Interviewer: What chemical problem does this site pose?

Designer: The target is a PadR family transcriptional regulator from Nevskiaceae. The site mixes helices bearing tyrosines and polar side chains with a charged loop and strand, so a binder must cover aromatic rings while accommodating both acids and bases. Every structure and effect here is a model's prediction, plausible but unmeasured.

Interviewer: The target sequence is: MVRAATPAPRPGRTSGAAGKASARSRASCRRASWWIASNANTGRPGRGCSPPEAVALSHAILVSLLDGPQSGYDLGKRFDKTVGYFWKASSQQIYQELHKLADAGAVRAETITQSERPNRIVYQITDHGRAMLATWAEKPTEPPSVKEELLVKLFALGDVDTAALLREVERRRAYHVERLSDYEAVMKKYYPDPHHLSSRKLGRYLGLRMGIQSEISMVAWCDETLKLVKKT

The starting minibinder, 75 residues long, is our first parent sequence: PKNYSDDYLREASFAKFYSVQDRYGLRESEVEEFFEIFAGIYRRSQSTGEPLSVEEALQQALDILVPLARRRRGL

Structure prediction before any mutation:
């Protein structure tokens, strides 16, 4: 099973060593995806095809603020540890969306003044923001589109360098093993007793479970691929 | 002298940077550079007889970065 890992969460924001992680598995949404013009035409955005990343990001920010007020900086850090498993966003995107949400009245920016420290700006969700979440939750969600360049290479098996292909599958396997280890650490730290979760924590737990199941499946697929190709 | 953590100084620099980014045409690739300029100014000032506030150091870092960014854009 290949899923567009729309969130390929990276542990930690890079603060000096931008990760060289491949962004190839990002479903360019459909963004820059090429398609036959006679079929998918033409300036008309498909509802399930390309929801604007800003719209989807707005709801992810509002969901994160359900836990309480956060600065844009802290939201970015927590984003990597919560919804970032399936939703990647840069600091620029987060701050831009926070400013739009504040202009729309969905969040409120509040300046926290502290003696001997600079002012902090934190954002909190408003009743209007909660109403936006309620309306959004009633709308159906389309499954993500999937593009997987590695599968395309496998279709050329027998016609391309098999050793190079196997090395790429092994690299992919190592990537998924590392992500699985990261997810399992979060599970152990934050969800040691899944039987007594509030509804909000249950939703977050189920998202993490989906990530874990996906990574296990990808490791298994890599193992099977290595075994079958090496037999030939 | 105030010895704020890098994490605290980074939060202050991000908040400032993204509040003025559009006004000065700054690019996201420049936010870490802004932090480094700001933190250097701030920390060095704490060991002088005229320590800067965080906001003063942020402004001085902008005064350095904005002309550099304009030159990078050919402005």
């Amino acid at each position: 099973m290949v899923r567009a890992a729309t969130p390929a969460p990276r542990p930690g924001r890079t603060s000096g060593a931008a990760g060289k992680a491949s962004a190839r598995s990002r479903a360019s949404c459909r963004r820059a995806s090429w398609w036959i013009a006679s079929n998918a035409n033409t300036g008309r955005p498909g509802r399930g095809c390309s929801p604007p990343e800003a719209v989807a990001l707005s709801h992810a920010i509002l969901v994160s603020l359900l836990d309480g007020p956060q600065s844009g900086y802290d939201l970015g850090k927590r984003f990597d540890k919560t919804v970032g498993y399936f939703w990647k966003a840069s600091s620029q995107q987060i701050y831009q969306e926070l400013h739009k949400l504040a202009d729309a009245g969905a969040v409120r920016a509040e300046t926290i003044t502290q003696s001997e420290r600079p002012n902090r700006i934190v954002y909190q969700i408003t009743d209007h923001g909660r109403a936006m979440l309620a309306t959004w939750a009633e709308k159906p969600t389309e499954p993500p589109s999937v593009k997987e360049e590695l599968l395309v290479k496998l279709f050329a098996l027998g016609d391309v360098d098999t050793a190079a292909l196997l090395r790429e599958v092994e690299r992919r396997r190592a990537y998924h093993v590392e992500r699985l280890s990261d997810y399992e650490a979060v599970m152990k730290k934050y969800y040691p007793d899944p039987h007594h979760l509030s509804s909000r924590k249950l939703g977050r737990y189920l998202g993490l479970r989906m990530g874990i199941q996906s990574e296990i499946s990808m490791v298994a697929w890599c193992d099977e691929t290595l075994k079958l190709v090496k037999k030939t | 002298p105030k010895n704020y953590s890098d994490d605290y100084l980074r939060e202050a620099s991000f908040a400032k940077f993204y509040s003025v980014q559009d006004r000065y045409g700054l690019r996201e690739s420049e936010v870490e550079e802004f932090f480094e300029i700001f933190a250097g100014i701030y920390r060095r000032s704490q060991s002088t007889g005229e320590p800067l506030s965080v906001e003063e150091a942020l402004q001085q870092a902008l005064d350095i970065l904005v002309p550099l960014a304009r030159r990078r854009r050919g402005l």

How do the binder swaps K2V and E11F together affect affinity?

Designer: Predicted affinity falls sharply, and the model cannot place the variant reliably. In the parent sequence, K2 in the opening loop forms a salt bridge with target E116. E11, in the first helix, hydrogen-bonds to target S71, lies against Y73 and pairs with R120. Greasy side chains cannot replace those polar bonds, though the blame cannot be divided.

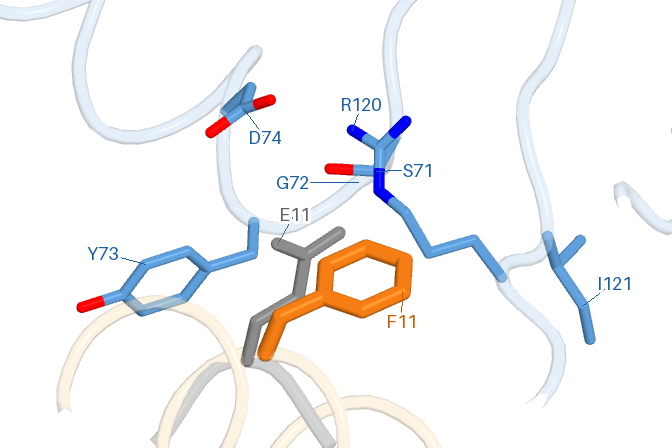
E11F overlaid on the earlier pose near target S71, Y73, D74 and R120, with the old side chain gray, the new orange and the target blue. Here and below, any dashes link polar atoms that lie close in one sampled model; the text follows the consensus of the predictions, so the two can differ.

Interviewer: Up, down or flat after S19G, in the first helix?

Designer: Far down in the prediction, with no dependable pose. Binder S19 has no steady hold on the target, so contacts don't explain it. Flexible glycine may destabilize the helix.

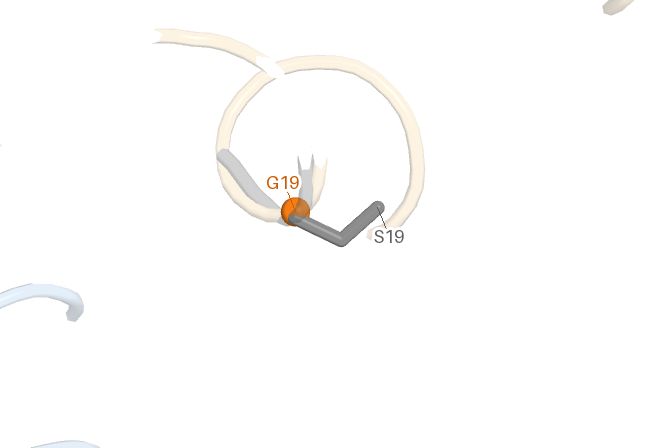
S19G overlaid on the earlier pose, with no target residue close enough to draw.

Interviewer: Does E11S tighten or loosen the complex?

Designer: It loosens the modelled complex greatly, leaving the binder's placement uncertain. Serine removes a negative charge near target D74, but is short and cannot form a salt bridge with R120. I infer that glutamate's bonds outweigh that repulsion.

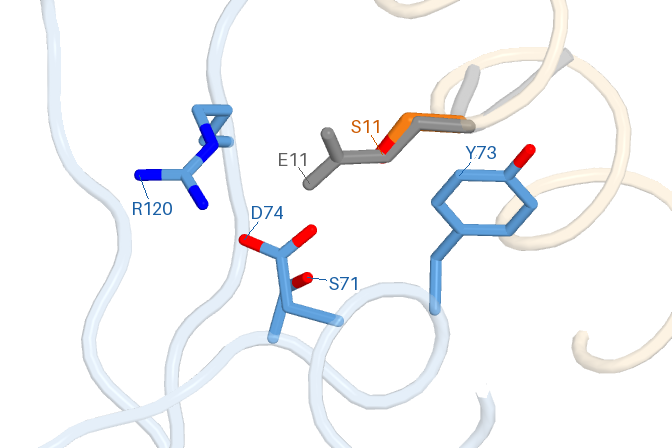
E11S overlaid on the earlier pose beside target S71, Y73, D74 and R120.

Interviewer: Is A15D, also in the first helix, a help, a hindrance or neither?

Designer: A predicted help. Alanine only grazes target Y95, whereas aspartate hydrogen-bonds to it, and the pose shifts. A carboxylate suits the tyrosine hydroxyl, which probably explains the gain. This variant becomes the parent sequence.

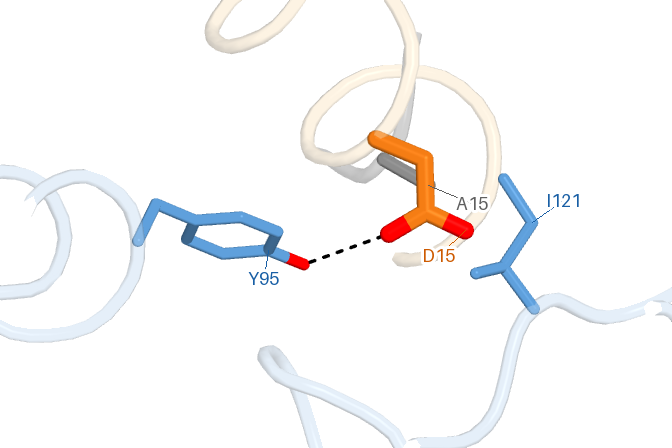
A15D with target Y95 and I121.

Interviewer: Is F14W with S19G worth synthesizing for tighter binding?

Designer: No, it is expected to bind worse. Binder F14, in the first helix, rests against target Y73, S91 and Y95. In a shifted pose, tryptophan reaches G72 but leaves Y95, while position 19 trades a glancing contact with H99 for one with Y95. The larger ring may fit poorly, but S19G hurt alone earlier and could be responsible.

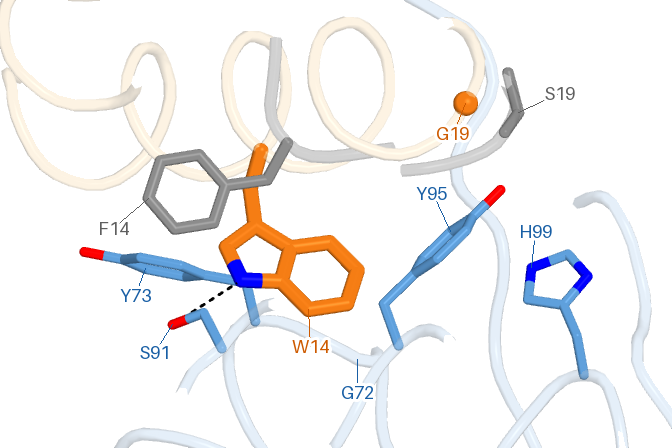
F14W and S19G with target G72, Y73, S91, Y95 and H99.

Interviewer: Does R10H, in the same helix, improve binding?

Designer: No, the model shows a regression. Histidine lies against target Y73 as arginine does, but the pose moves and binder E28, in the second helix, loses its hydrogen bond to target S90. A long, positively charged side chain may suit that ring better.

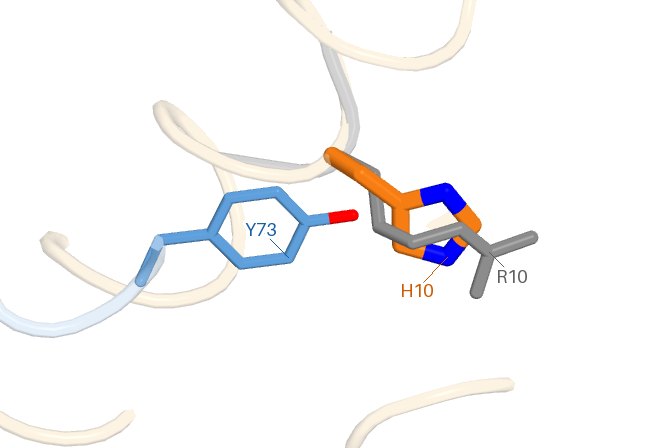
R10H beside target Y73, with the old binder overlaid on the new pose.

Interviewer: What do R10Y and D22P together do to affinity?

Designer: Predicted affinity drops steeply, and no trustworthy pose emerges. Tyrosine replaces the arginine on target Y73, while binder D22, late in the first helix, has no lasting contact to lose. A ring at 10 may again be unsuitable, but proline can disturb a helix, and this variant cannot separate them.

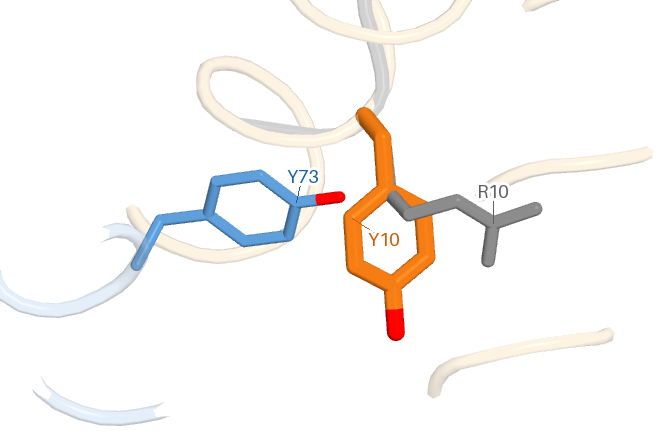
R10Y overlaid on the earlier pose beside target Y73.

Interviewer: Up, down or flat after K16F, in the first helix?

Designer: Far down, by the prediction. Neither side chain touches the target consistently, yet the pose shifts and binder E28 loses its bond to target S90. Local contacts don't explain this.

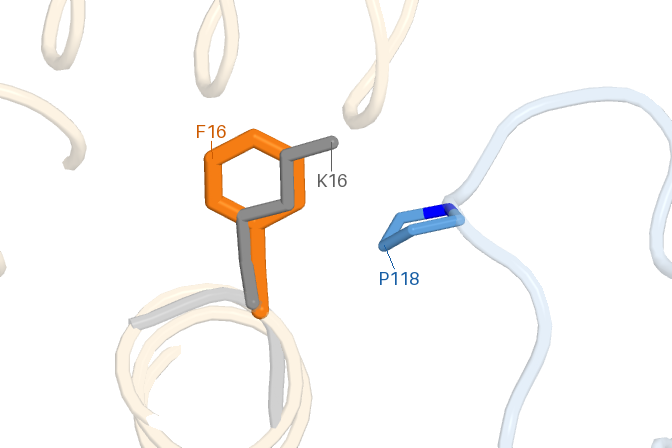
K16F near target P118, with the old binder overlaid on the new pose.

Interviewer: Does Y4F, in the opening loop, tighten or loosen the complex?

Designer: Neither; the modelled binding is about the same. Phenylalanine keeps tyrosine's contacts with target R117 and P118 and also meets E116. The hydroxyl seems dispensable, and the parent sequence stays.

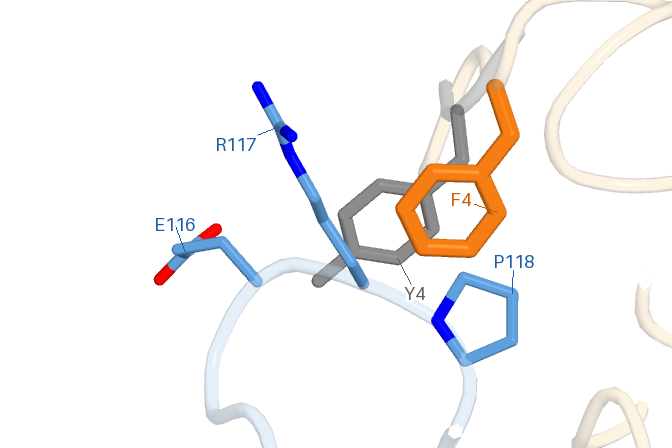
Y4F with target E116, R117 and P118.

Interviewer: What is your verdict on Y8D with D22P?

Designer: A large predicted help. Binder Y8, early in the first helix, leans on target R117 and P118. Aspartate keeps the P118 contact and forms a salt bridge with R117. The pose shifts, and binder D15 gains a hydrogen bond to the backbone of target I121. Position 22 still has no steady contact. The charge pairing is an appealing explanation, but neither swap appears alone. Both enter the parent sequence.

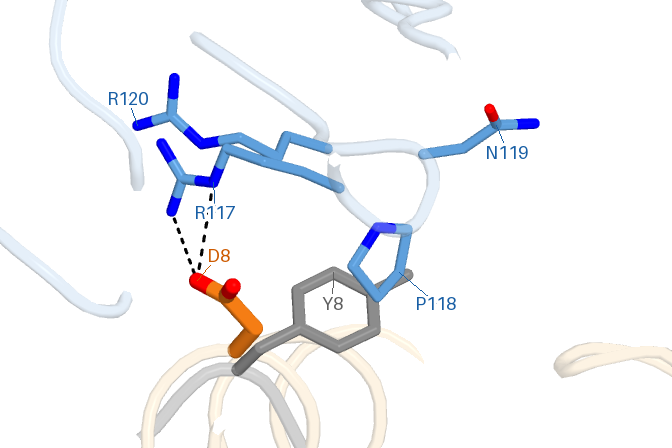
Y8D with target R117, P118, N119 and R120.

Interviewer: Is Y4R with Q21R worth making?

Designer: No, it probably binds far worse. Binder R4 gives up the tyrosine's contacts with target E116 and P118 and puts positive charge beside R117. R21, in the first helix, keeps glutamine's hydrogen bond and packing with target Q92. Binder A12 gains contact with P118, but D7 stops packing against Y73 and D15 loses its I121 bond. I suspect repulsion at position 4, though it isn't isolated.

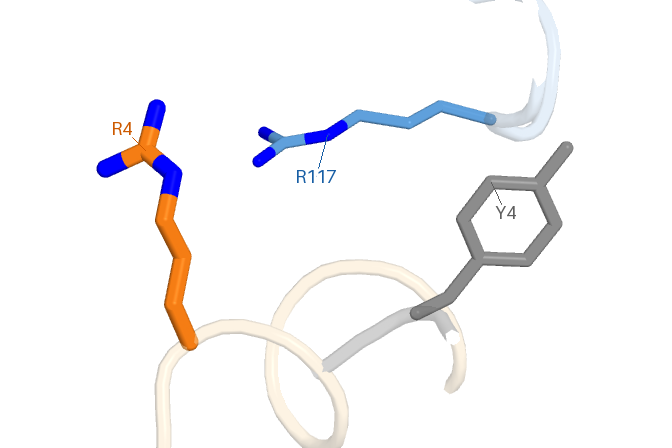
Y4R beside target R117, with the old binder overlaid on the new pose.

Interviewer: Is Y18S, in the first helix, an improvement?

Designer: No, a large computed regression. Binder Y18 covers target S91, Q92 and Y95, while serine touches only Y95. Binder F14 also loses Y95, and D15 lets go of I121. The ring apparently supports its neighbours' contacts as well as its own.

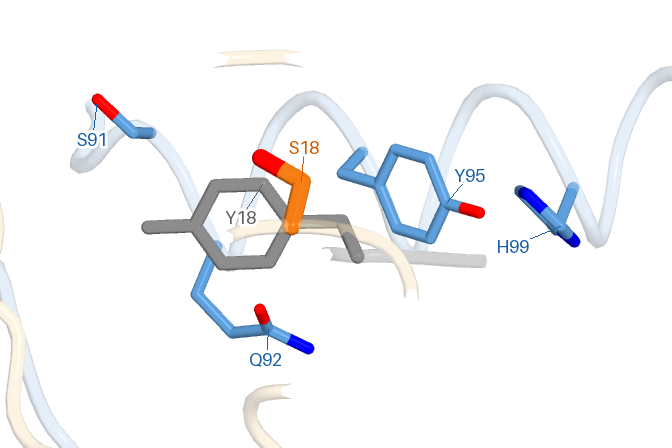
Y18S with target S91, Q92, Y95 and H99.

Interviewer: How do D7E and R10K, both in the first helix, affect affinity?

Designer: There is no discernible predicted effect. Like aspartate, binder E7 hydrogen-bonds to and rests on target Y73 and pairs with K77. K10 keeps the contact with Y73. Preserving both charges seems sufficient, and the parent sequence stays.

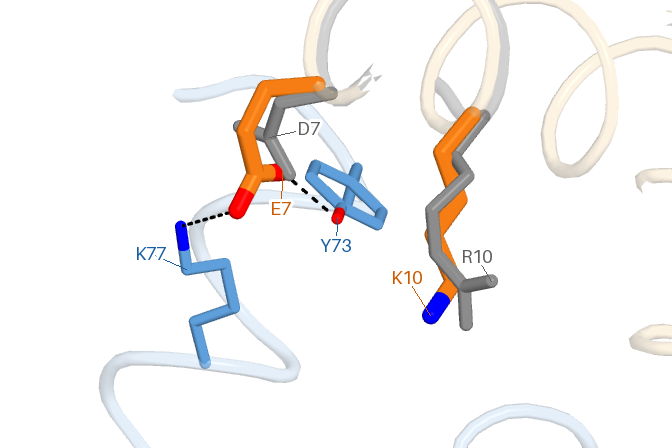
D7E and R10K with target Y73 and K77.

Interviewer: Up, down or flat for Y4F in the current parent sequence?

Designer: Flat in the model. Both rings lie along target E116, R117 and P118, again suggesting that the hydroxyl adds little.

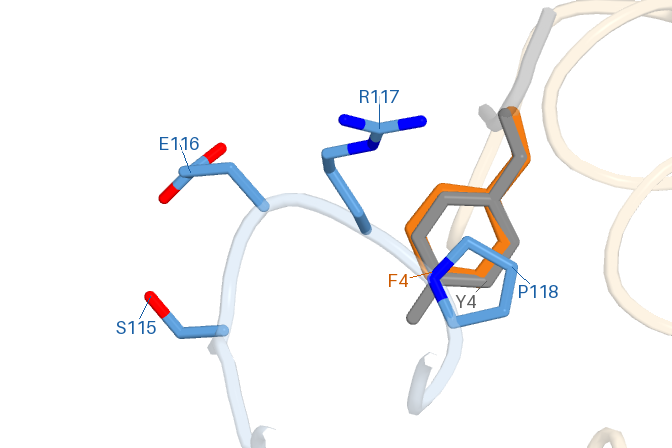
Y4F with target S115, E116, R117 and P118.

Interviewer: Does D8E with Y18F tighten or loosen the complex?

Designer: Neither, in the prediction. Binder E8 touches target R117 and P118 without aspartate's salt bridge, and Y4 loses contact with E116. F18 covers S91, Q92 and Y95 as tyrosine does. So the salt bridge may not be essential, unless the swaps offset each other.

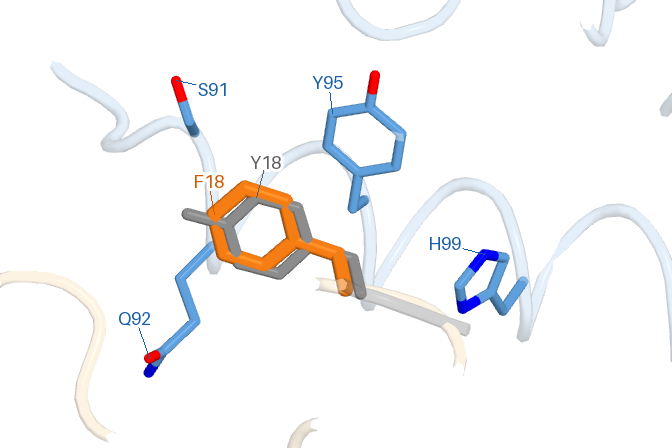
Y18F with target S91, Q92, Y95 and H99.

Interviewer: Is F14Y a help, a hindrance or neither?

Designer: Neither, as modelled. Tyrosine keeps phenylalanine's contacts with target Y73, S91 and Y95, so the hydroxyl seems tolerated without benefit.

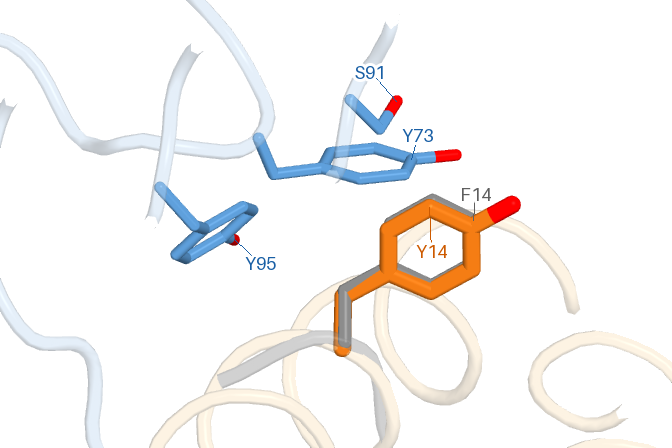
F14Y with target Y73, S91 and Y95.

Interviewer: Which design comes out best overall?

Designer: The one carrying Y8D, A15D and D22P, which has a confidently modelled interface and is predicted to bind far better than the start.

Its sequence is: PKNYSDDDLREASFDKFYSVQPRYGLRESEVEEFFEIFAGIYRRSQSTGEPLSVEEALQQALDILVPLARRRRGL

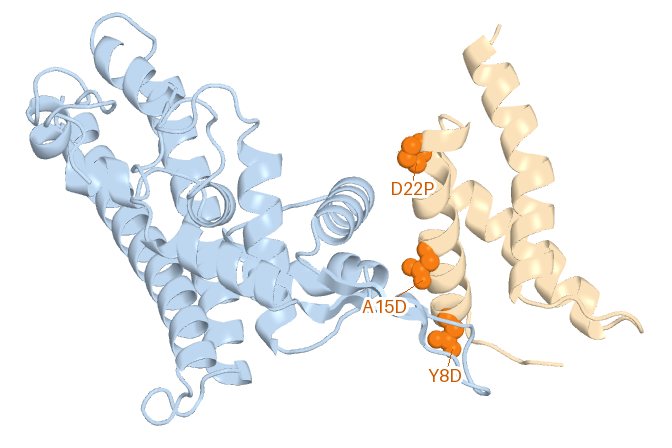
The whole final complex, with the target pale blue, the binder pale orange and the changed side chains as orange spheres.

Interviewer: What does this target want from a binder?

Designer: The predictions favor a helix presenting both acids and aromatic rings. Binder E11 engages target S71, R117 and R120, D15 bonds to Y95 and the I121 backbone, and acids at 7 and 8 face K77 and R117. Phenylalanine or tyrosine suits binder positions 14 and 18, around target S91 and Y95, and position 4, along the loop at P118. A long basic side chain at 10 suits target Y73. Binder Q21 and E28 add hydrogen bonds at target Q92 and S90.

The predictions argue against removing the acid at 11, shrinking 18 to serine or putting histidine at 10, and less certainly against arginine at 4 or tryptophan at 14. They also disfavor glycine at 19 and phenylalanine at 16, although those positions make little or no contact with the target.